# Mutating a nanobody against a Paenibacillus HTH protein

The target is an HTH araC/xylS-type domain-containing protein from Paenibacillus.

Target sequence: MREIQSKYGLQDLICWMDVIIQKWMEQTRKEMGEKKSNKLVEQVKHYVEMNYAEEISFEAIAKGLFVHPKYLSQLFKRVTGENFVSYVNGYRIQRAMELLQSGHYMVYEVSEMTGFRNATYFSQVFKMLTGKSPSEVG

Starting nanobody, numbered sequentially along the chain: QVQLQESGGGLVQAGGSLRLSCAASGSISESDALGWYRQAPGKQREFVAISYFDMTKYAGSVKGRFTISRDNAKNTVYLQMNSLEPEDTAVYYCNVNTPEGSYWGQGTQVTVSA

The predicted pose of the binder on its target:
């Protein structure tokens, strides 16, 4: 303390401590925000994993997490790199591939089992994401 | 219900360009699969191009010459056709596949003269 005052004034020390405290508070705020954001996104992913075969309402998910849908949508895109509907369709197509490869189901059955209400849309999305039509796999 | 109207077809010389437009009566979203198909006289309708989010795919015969694009704010999908050949002569159809249904336009004629 005495050596610090001999090289620097007391006001300079107070300024440096304030700067350090402000930077520490900002870093802590950022880290807590990132942890909360990752938690919200993992909860959305878990909801999709458990409910993909059913109608999914993004607005209902956001309501259950006590966040605005626009905020959650932007957050999901920022953290995962993809739009929520794209994520859901990707997960559904992955499950559809497994079901088709089992050899036990017709294409229209797999479409319904994975939450697609429109079999033509299912087939188009499947081909876009896998490079093959559903009939080429099953 | 989505109604689709194609425009921009016509007669063009080989090596020329055309831009087809397809206006939708309802909202188009990134999750909709938007496509172009064509049918030449005496042939079956064939795939040309499709767009889904930021992904696109093309038939081998048009790859590098045709570009599909979309303007969701205008509810419109486009097909830019460059380096046209007589074999590209066909009726071109717009197609929109949504989670709820599949919709087609009435077609627009493209004729490429030698």
């Amino acid at each position: 303390m005495r050596e610090i005052q001999s090289k620097y004034g007391l006001q300079d020390l107070i300024c440096w401590m304030d700067v350090i405290i402000q930077k520490w508070m900002e870093q802590t705020r950022k880290e807590m925000g990132e942890k909360k954001s990752n938690k919200l996104v993992e909860q959305v992913k878990h909801y999709v994993e458990m409910n993909y075969a059913e109608e999914i309402s993004f607005e209902a998910i956001a309501k259950g997490l006590f966040v605005h849908p626009k905020y959650l949508s932007q957050l999901f895109k920022r953290v995962t790199g993809e739009n929520f509907v794209s994520y859901v369709n990707g997960y559904r197509i992955q499950r559809a591939m497994e079901l088709l490869q089992s050899g036990h189901y017709m294409v229209y059955e797999v479409s319904e089992m994975t939450g697609f209400r429109n079999a033509t849309y299912f087939s188009q999305v499947f081909k876009m994401l896998t490079g093959k039509s559903p009939s080429e796999v099953g | 219900q989505v109604q689709l109207q194609e425009s921009g077809g016509g007669l063009v010389q080989a090596g020329g360009s055309l831009r087809l437009s397809c206006a939708a009566s309802g909202s188009i979203s990134e999750s909709d699969a938007l496509g172009w198909y064509r049918q030449a006289p005496g042939k079956q309708r064939e795939f040309v191009a499709i767009s889904y989010f930021d992904m696109t795919k093309y038939a081998g015969s048009v790859k590098g010459r045709f570009t599909i694009s979309r303007d969701n704010a205008k509810n419109t999908v486009y097909l830019q056709m460059n380096s046209l050949e007589p074999e590209d002569t066909a009726v071109y159809y717009c197609n929109v596949n949504t989670p709820e249904g599949s919709y087609w336009g009435q077609g627009t004629q493209v004729t490429v003269s030698a």

Every structure and binding outcome here comes from a computer prediction, and none has been measured.

## Across the binding loops

Q: What happens when the nanobody takes two mutations, tyrosine 52 to phenylalanine in CDR2 and threonine 98 to leucine in CDR3?

A: The pair is computed to be strongly unfavorable. In the starting design, Tyr52 hydrogen-bonds to the target's Asn89 and rests against its Val125 and Met128, while Thr98 has a backbone hydrogen bond with the target's Asn118. Both mutations remove a hydroxyl, but this candidate has no reliable predicted complex and cannot separate their effects. The starting sequence remains the working design.

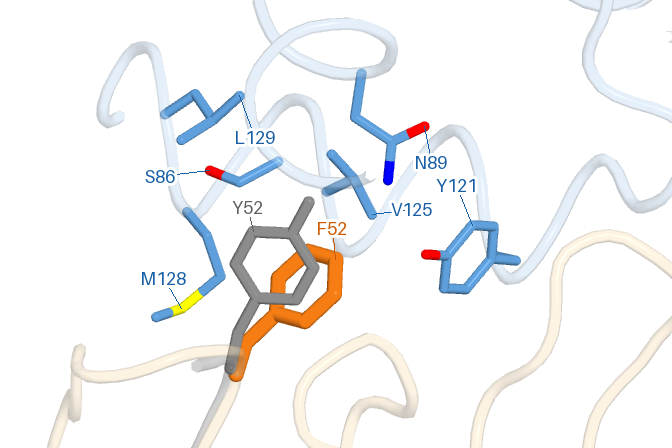
Tyrosine 52 to phenylalanine is overlaid on the earlier pose, with the old side chain gray, the new one orange and target residues, including Asn89, Val125 and Met128, blue. Only one of the repeated predictions is pictured each time, with dashes for its possible hydrogen bonds; the text follows the consensus of the predictions, so the two can differ.

Q: How does asparagine 97 to isoleucine, in CDR3, fare?

A: It is computed to be about neutral and is not kept. Asn97 touches the target's Tyr121, and the nonpolar isoleucine reaches its Thr120 and Gln124 as well. Elsewhere, the nanobody's Lys57 gains a hydrogen bond to the backbone of target Lys127, while its Thr98 loses the bond with target Asn118. The gains and the loss may offset each other.

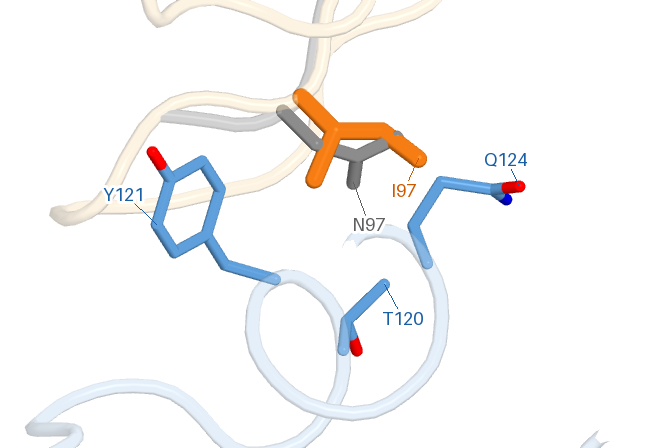
Asparagine 97 to isoleucine is shown with the target's Thr120, Tyr121 and Gln124.

Q: What about proline 99 to tryptophan, further along CDR3?

A: This mutation is computed to be highly unfavorable. Pro99 lies against the target's Tyr121, and with tryptophan the nanobody can no longer be placed with confidence. Proline stiffens a loop and sits well on aromatic rings, so a far bulkier residue may upset both shape and fit.

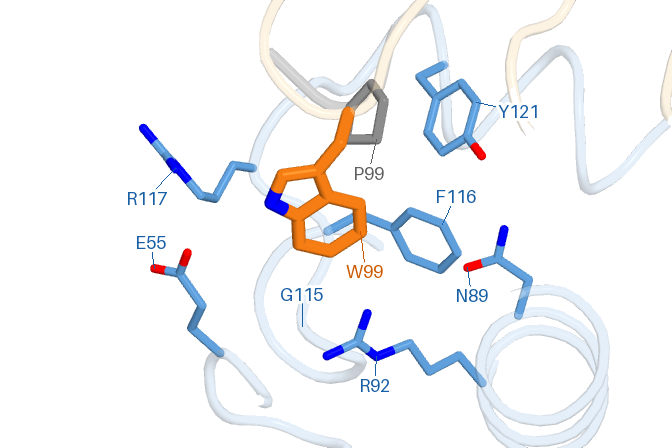
Proline 99 to tryptophan appears among target residues including Phe116, Arg117 and Tyr121.

Q: In CDR1, what does serine 31 to methionine do?

A: The effect is computed to be strongly unfavorable. Ser31 nestles against the target's Val85 and has a backbone hydrogen bond with its Tyr121. The long methionine side chain may not fit there, although the candidate's structure is too uncertain to show it.

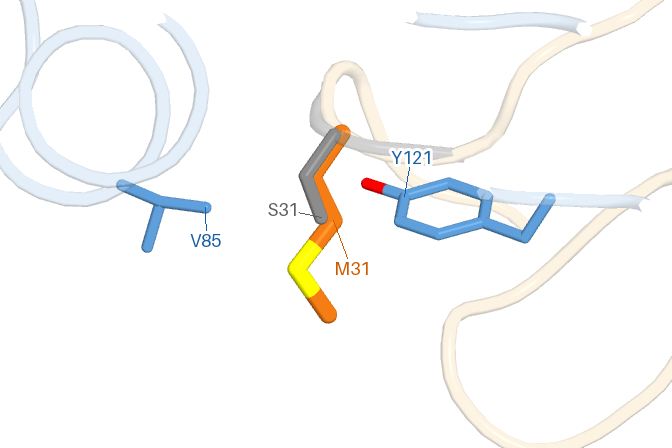
Serine 31 to methionine is drawn beside the target's Val85 and Tyr121.

Q: And serine 102 to arginine, in CDR3?

A: Arginine is computed to be unfavorable by a wide margin. Ser102 contacts the target's Thr120, whereas the candidate yields no dependable arrangement of the two proteins. A long, positive side chain could be hard to accommodate in place of a small, neutral one.

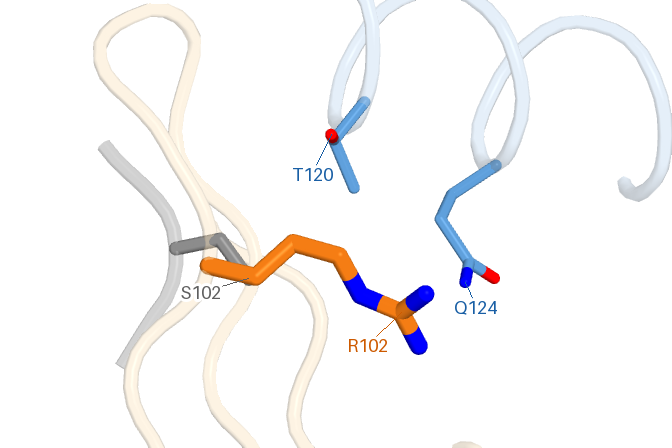
Serine 102 to arginine is superimposed on the earlier pose, with the target's Thr120 and Gln124.

## CDR2 and the surface around the target's Met128

Q: What does tyrosine 52 to phenylalanine do by itself?

A: Alone, it is still computed to be strongly unfavorable, with no trustworthy binding geometry. Phenylalanine keeps the ring that meets the target's Val125 and Met128, but lacks the hydroxyl that bonds to its Asn89. That points to the hydroxyl as an anchor. It also means the first candidate's result can be explained without its leucine.

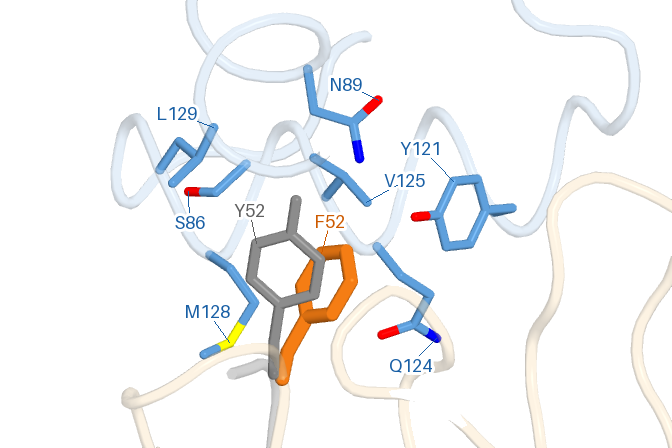
Tyrosine 52 to phenylalanine is placed on the earlier pose, near target residues including Asn89, Val125 and Met128.

Q: How about tyrosine 52 to glycine?

A: This too is computed to be very unfavorable, and the prediction settles on no clear complex. Glycine offers neither a hydroxyl for the target's Asn89 nor a ring to cover its Val125 and Met128. It may also loosen CDR2.

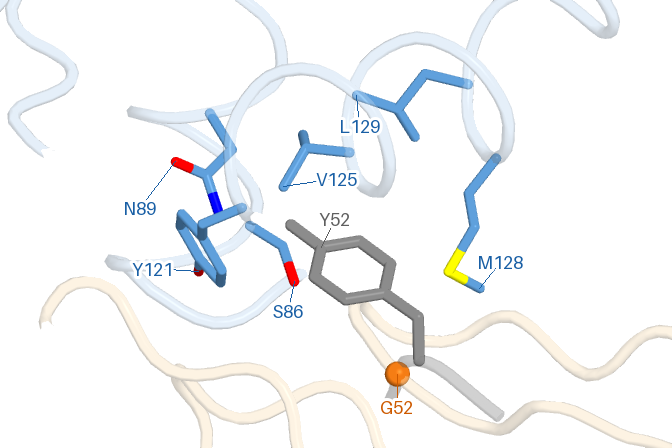
Tyrosine 52 to glycine is shown with target residues including Asn89, Val125 and Met128.

Q: What if tyrosine 52 to aspartate comes with glutamate 100 to tyrosine in CDR3?

A: Together they are computed to be strongly unfavorable. Aspartate is polar, but probably too short to reproduce the bond to the target's Asn89, and its charge is a poor match for a greasy patch. The other mutation removes the charge behind Glu100's salt bridge with the target's Arg117. No reliable complex emerges, and the cost of losing that bridge is not isolated.

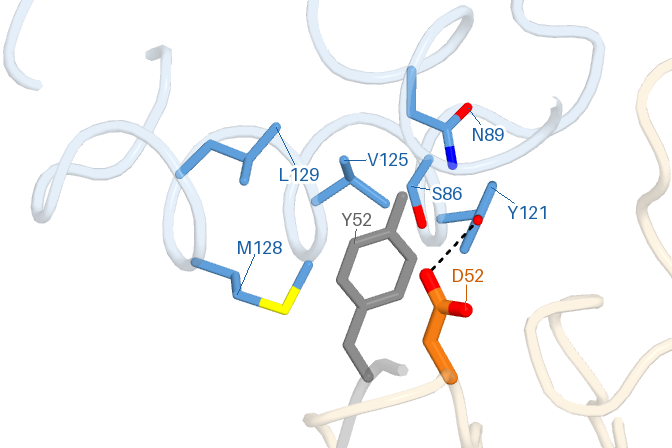
Tyrosine 52 to aspartate appears with target residues including Asn89, Val125 and Met128.

Q: How does methionine 55 to leucine in CDR2 fare alongside proline 99 to alanine in CDR3?

A: The candidate is computed to be highly unfavorable, and its placement is uncertain. In the working design, Met55 leans on the target's Met128 and Leu129, and Pro99 on its Tyr121. Branched leucine may fit less well than flexible methionine, or alanine may relax a turn that proline holds. Either or both could be responsible.

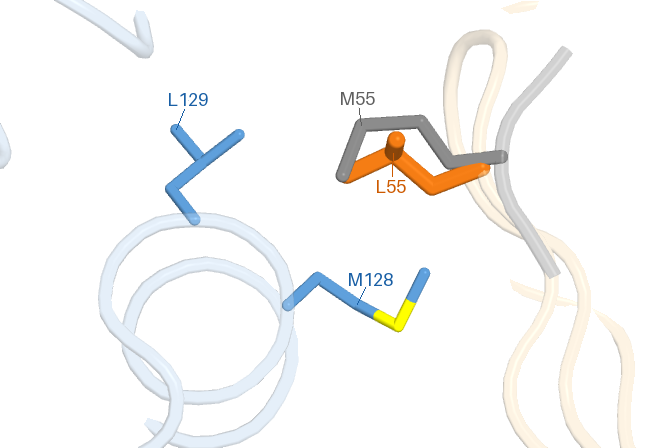
Methionine 55 to leucine is overlaid on the earlier pose beside the target's Met128 and Leu129.

## CDR3 and the edge of CDR2

Q: What follows from threonine 98 to glutamate?

A: The change is computed to be strongly unfavorable, leaving no credible docked structure. Thr98's link to the target's Asn118 is a backbone hydrogen bond, so the contacts do not readily explain this. Threonine may help shape CDR3 in a way that a longer, charged residue cannot.

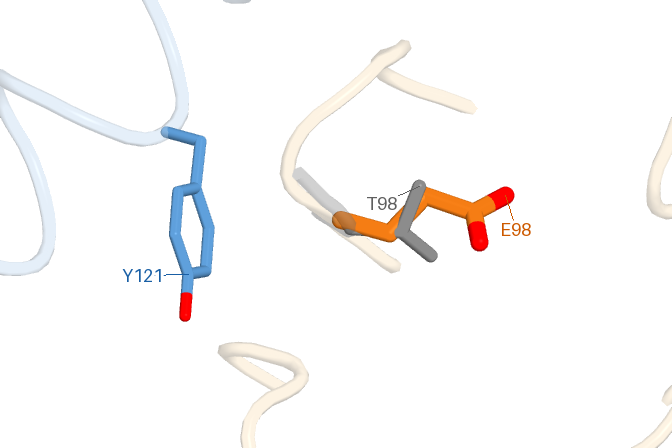
Threonine 98 to glutamate is set on the earlier pose with the target's Tyr121.

Q: What about asparagine 97 to valine together with threonine 98 to valine?

A: This combination is computed to be very unfavorable. The original residues touch the target's Tyr121 and bond with its Asn118, respectively, but the valines' contacts cannot be reliably assigned. Since the similar isoleucine is tolerated at position 97, the lost threonine hydroxyl is a plausible cause, though neither valine is tested alone.

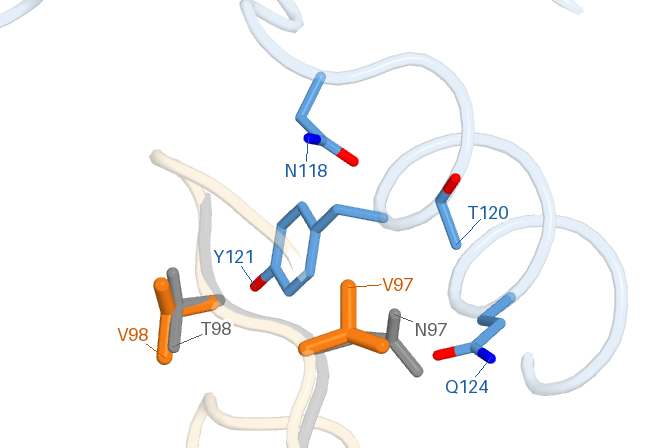
Asparagine 97 to valine and threonine 98 to valine are drawn with the target's Asn118, Thr120, Tyr121 and Gln124.

Q: Over in CDR2, what does threonine 56 to valine do?

A: It is computed to be essentially neutral, and the working design stays the same. Either residue only grazes the target's Met128, which may be why the hydroxyl matters little here. The nanobody's Thr98 again loses its backbone bond with target Asn118 at no evident cost.

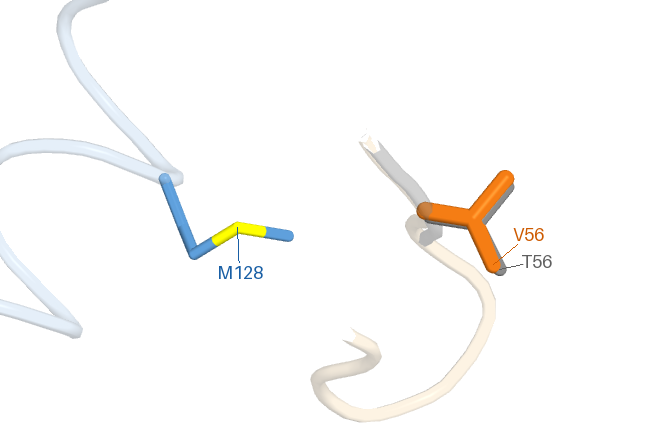
Threonine 56 to valine is shown beside the target's Met128.

Q: How does glycine 101 to threonine, in CDR3, fare?

A: It is computed to be favorable and becomes part of the working design. Thr101 keeps glycine's backbone hydrogen bond with the target's Asn118. That asparagine now also bonds to the nanobody's Ser102 and, backbone to backbone, to its Pro99. Threonine is less flexible than glycine, so it may hold the loop in a shape that suits Asn118.

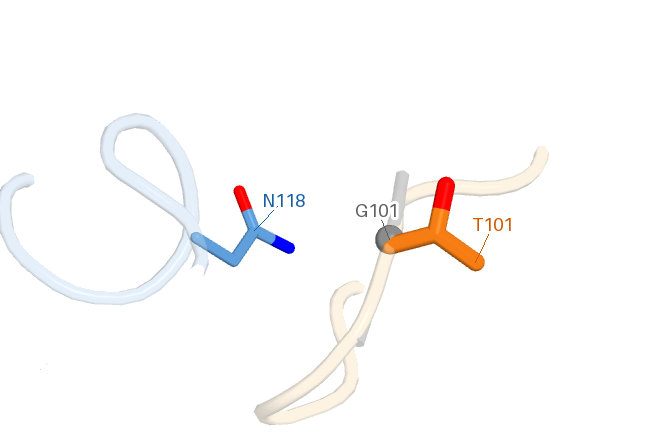
Glycine 101 to threonine appears with the target's Asn118.

## Facing the target's Tyr121

Q: With Thr101 in the nanobody, what does serine 31 to asparagine do in CDR1?

A: This mutation is computed to be unfavorable, so serine stays. Asn31 retains both the contact with the target's Val85 and the backbone bond with its Tyr121. Elsewhere, the nanobody's Tyr52 loses a contact it has with target Leu129 in the working design. The local contacts offer no explanation, but the asparagine and methionine results both suggest that position 31 prefers a small residue.

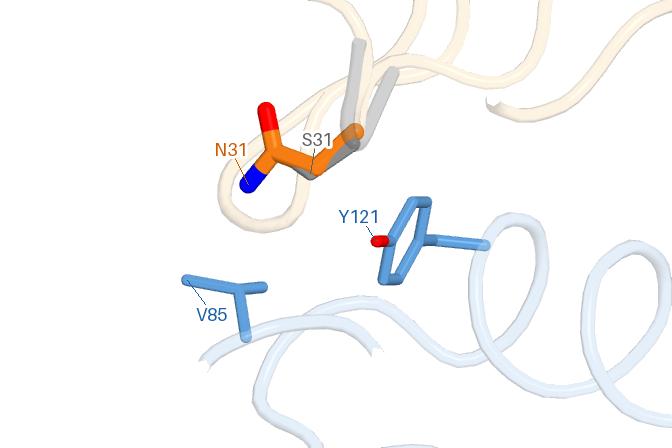
Serine 31 to asparagine is drawn with the target's Val85 and Tyr121.

Q: What about asparagine 97 to alanine, in CDR3?

A: Alanine is computed to be favorable and is carried forward. In the working design, Asn97 meets the target's Tyr121 and Gln124, whereas Ala97 meets its Thr120 and Tyr121. Because isoleucine was neutral on the starting design, small size may matter more than nonpolar character alone. The nanobody's Tyr52 loses touch with target Leu129 here too, so that loss is a weak explanation for the previous result.

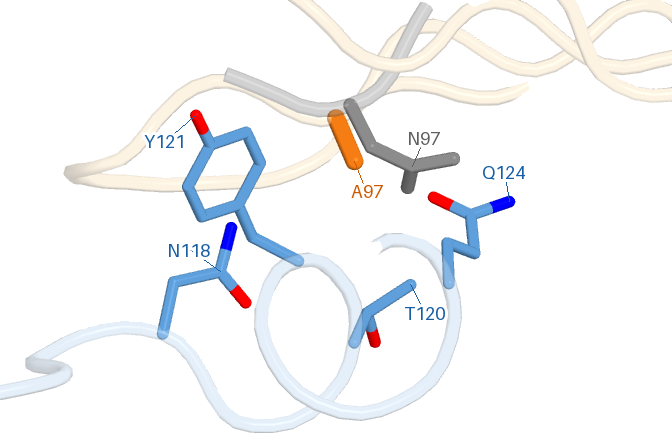
Asparagine 97 to alanine is shown with the target's Asn118, Thr120, Tyr121 and Gln124.

Q: What happens with alanine 33 to valine in CDR1 plus lysine 57 to serine in CDR2?

A: The pair is computed to be favorable, and both join the working design. Like alanine, Val33 sits against the target's Tyr121 and Gln124. Ser57 keeps lysine's contact with the target's Met128 but gives up the one with its Lys127. The nanobody's Ile50 also parts from target Gln124, and its Ala97 and Ser102 from target Thr120. Valine may fill its space more snugly, and serine may relieve repulsion between the lysines, but neither can be credited alone.

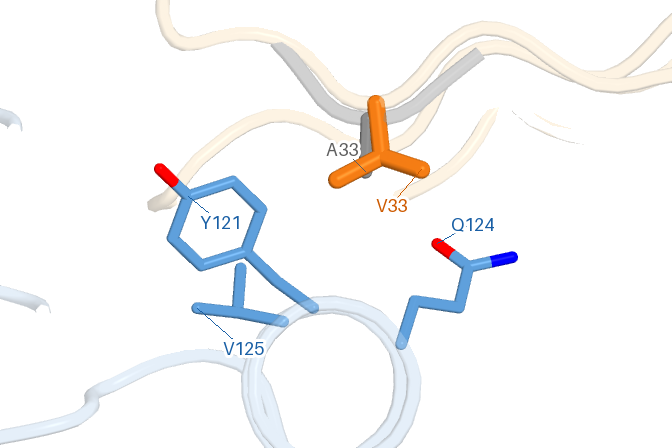
Alanine 33 to valine appears with the target's Tyr121, Gln124 and Val125.

## The whole interface

The best design overall combines alanine 33 to valine, lysine 57 to serine, asparagine 97 to alanine and glycine 101 to threonine. It is computed to be far more favorable than the start, and its interface is predicted with confidence.

Final nanobody: QVQLQESGGGLVQAGGSLRLSCAASGSISESDVLGWYRQAPGKQREFVAISYFDMTSYAGSVKGRFTISRDNAKNTVYLQMNSLEPEDTAVYYCNVATPETSYWGQGTQVTVSA

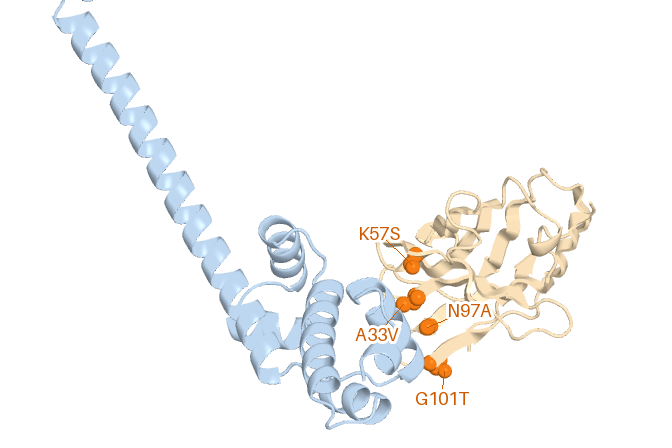
The final complex shows the target in pale blue and the nanobody in pale orange, with side chains that differ from the start as orange spheres.

In the nanobody's CDR2, the predictions favor tyrosine at position 52, with a ring for the target's Val125 and Met128 and a hydroxyl for its Asn89. The nanobody's nonpolar Ile50 and Met55 add cover around target Met128, and its Phe53 meets target Asn83 and Ser86. Its Tyr37 and Asn95 hydrogen-bond to target Gln124. None of these supporting positions is tested individually.

In CDR3, the predictions favor a loop that hydrogen-bonds to the target's Asn118, largely through backbone. That means a small alanine at 97, threonine at 98, proline at 99, threonine at 101 and serine at 102, with Glu100 supplying a negative charge opposite the target's Arg117. Elsewhere on the nanobody, they favor a small serine at 31 and, as a pair, valine at 33 and serine at 57.

The predictions argue against removing the nanobody's Tyr52 hydroxyl, putting glutamate at 98, or placing bulky side chains at 31, 99 or 102. They appear to reward compact side chains and well-placed hydrogen bonds more than added contact alone.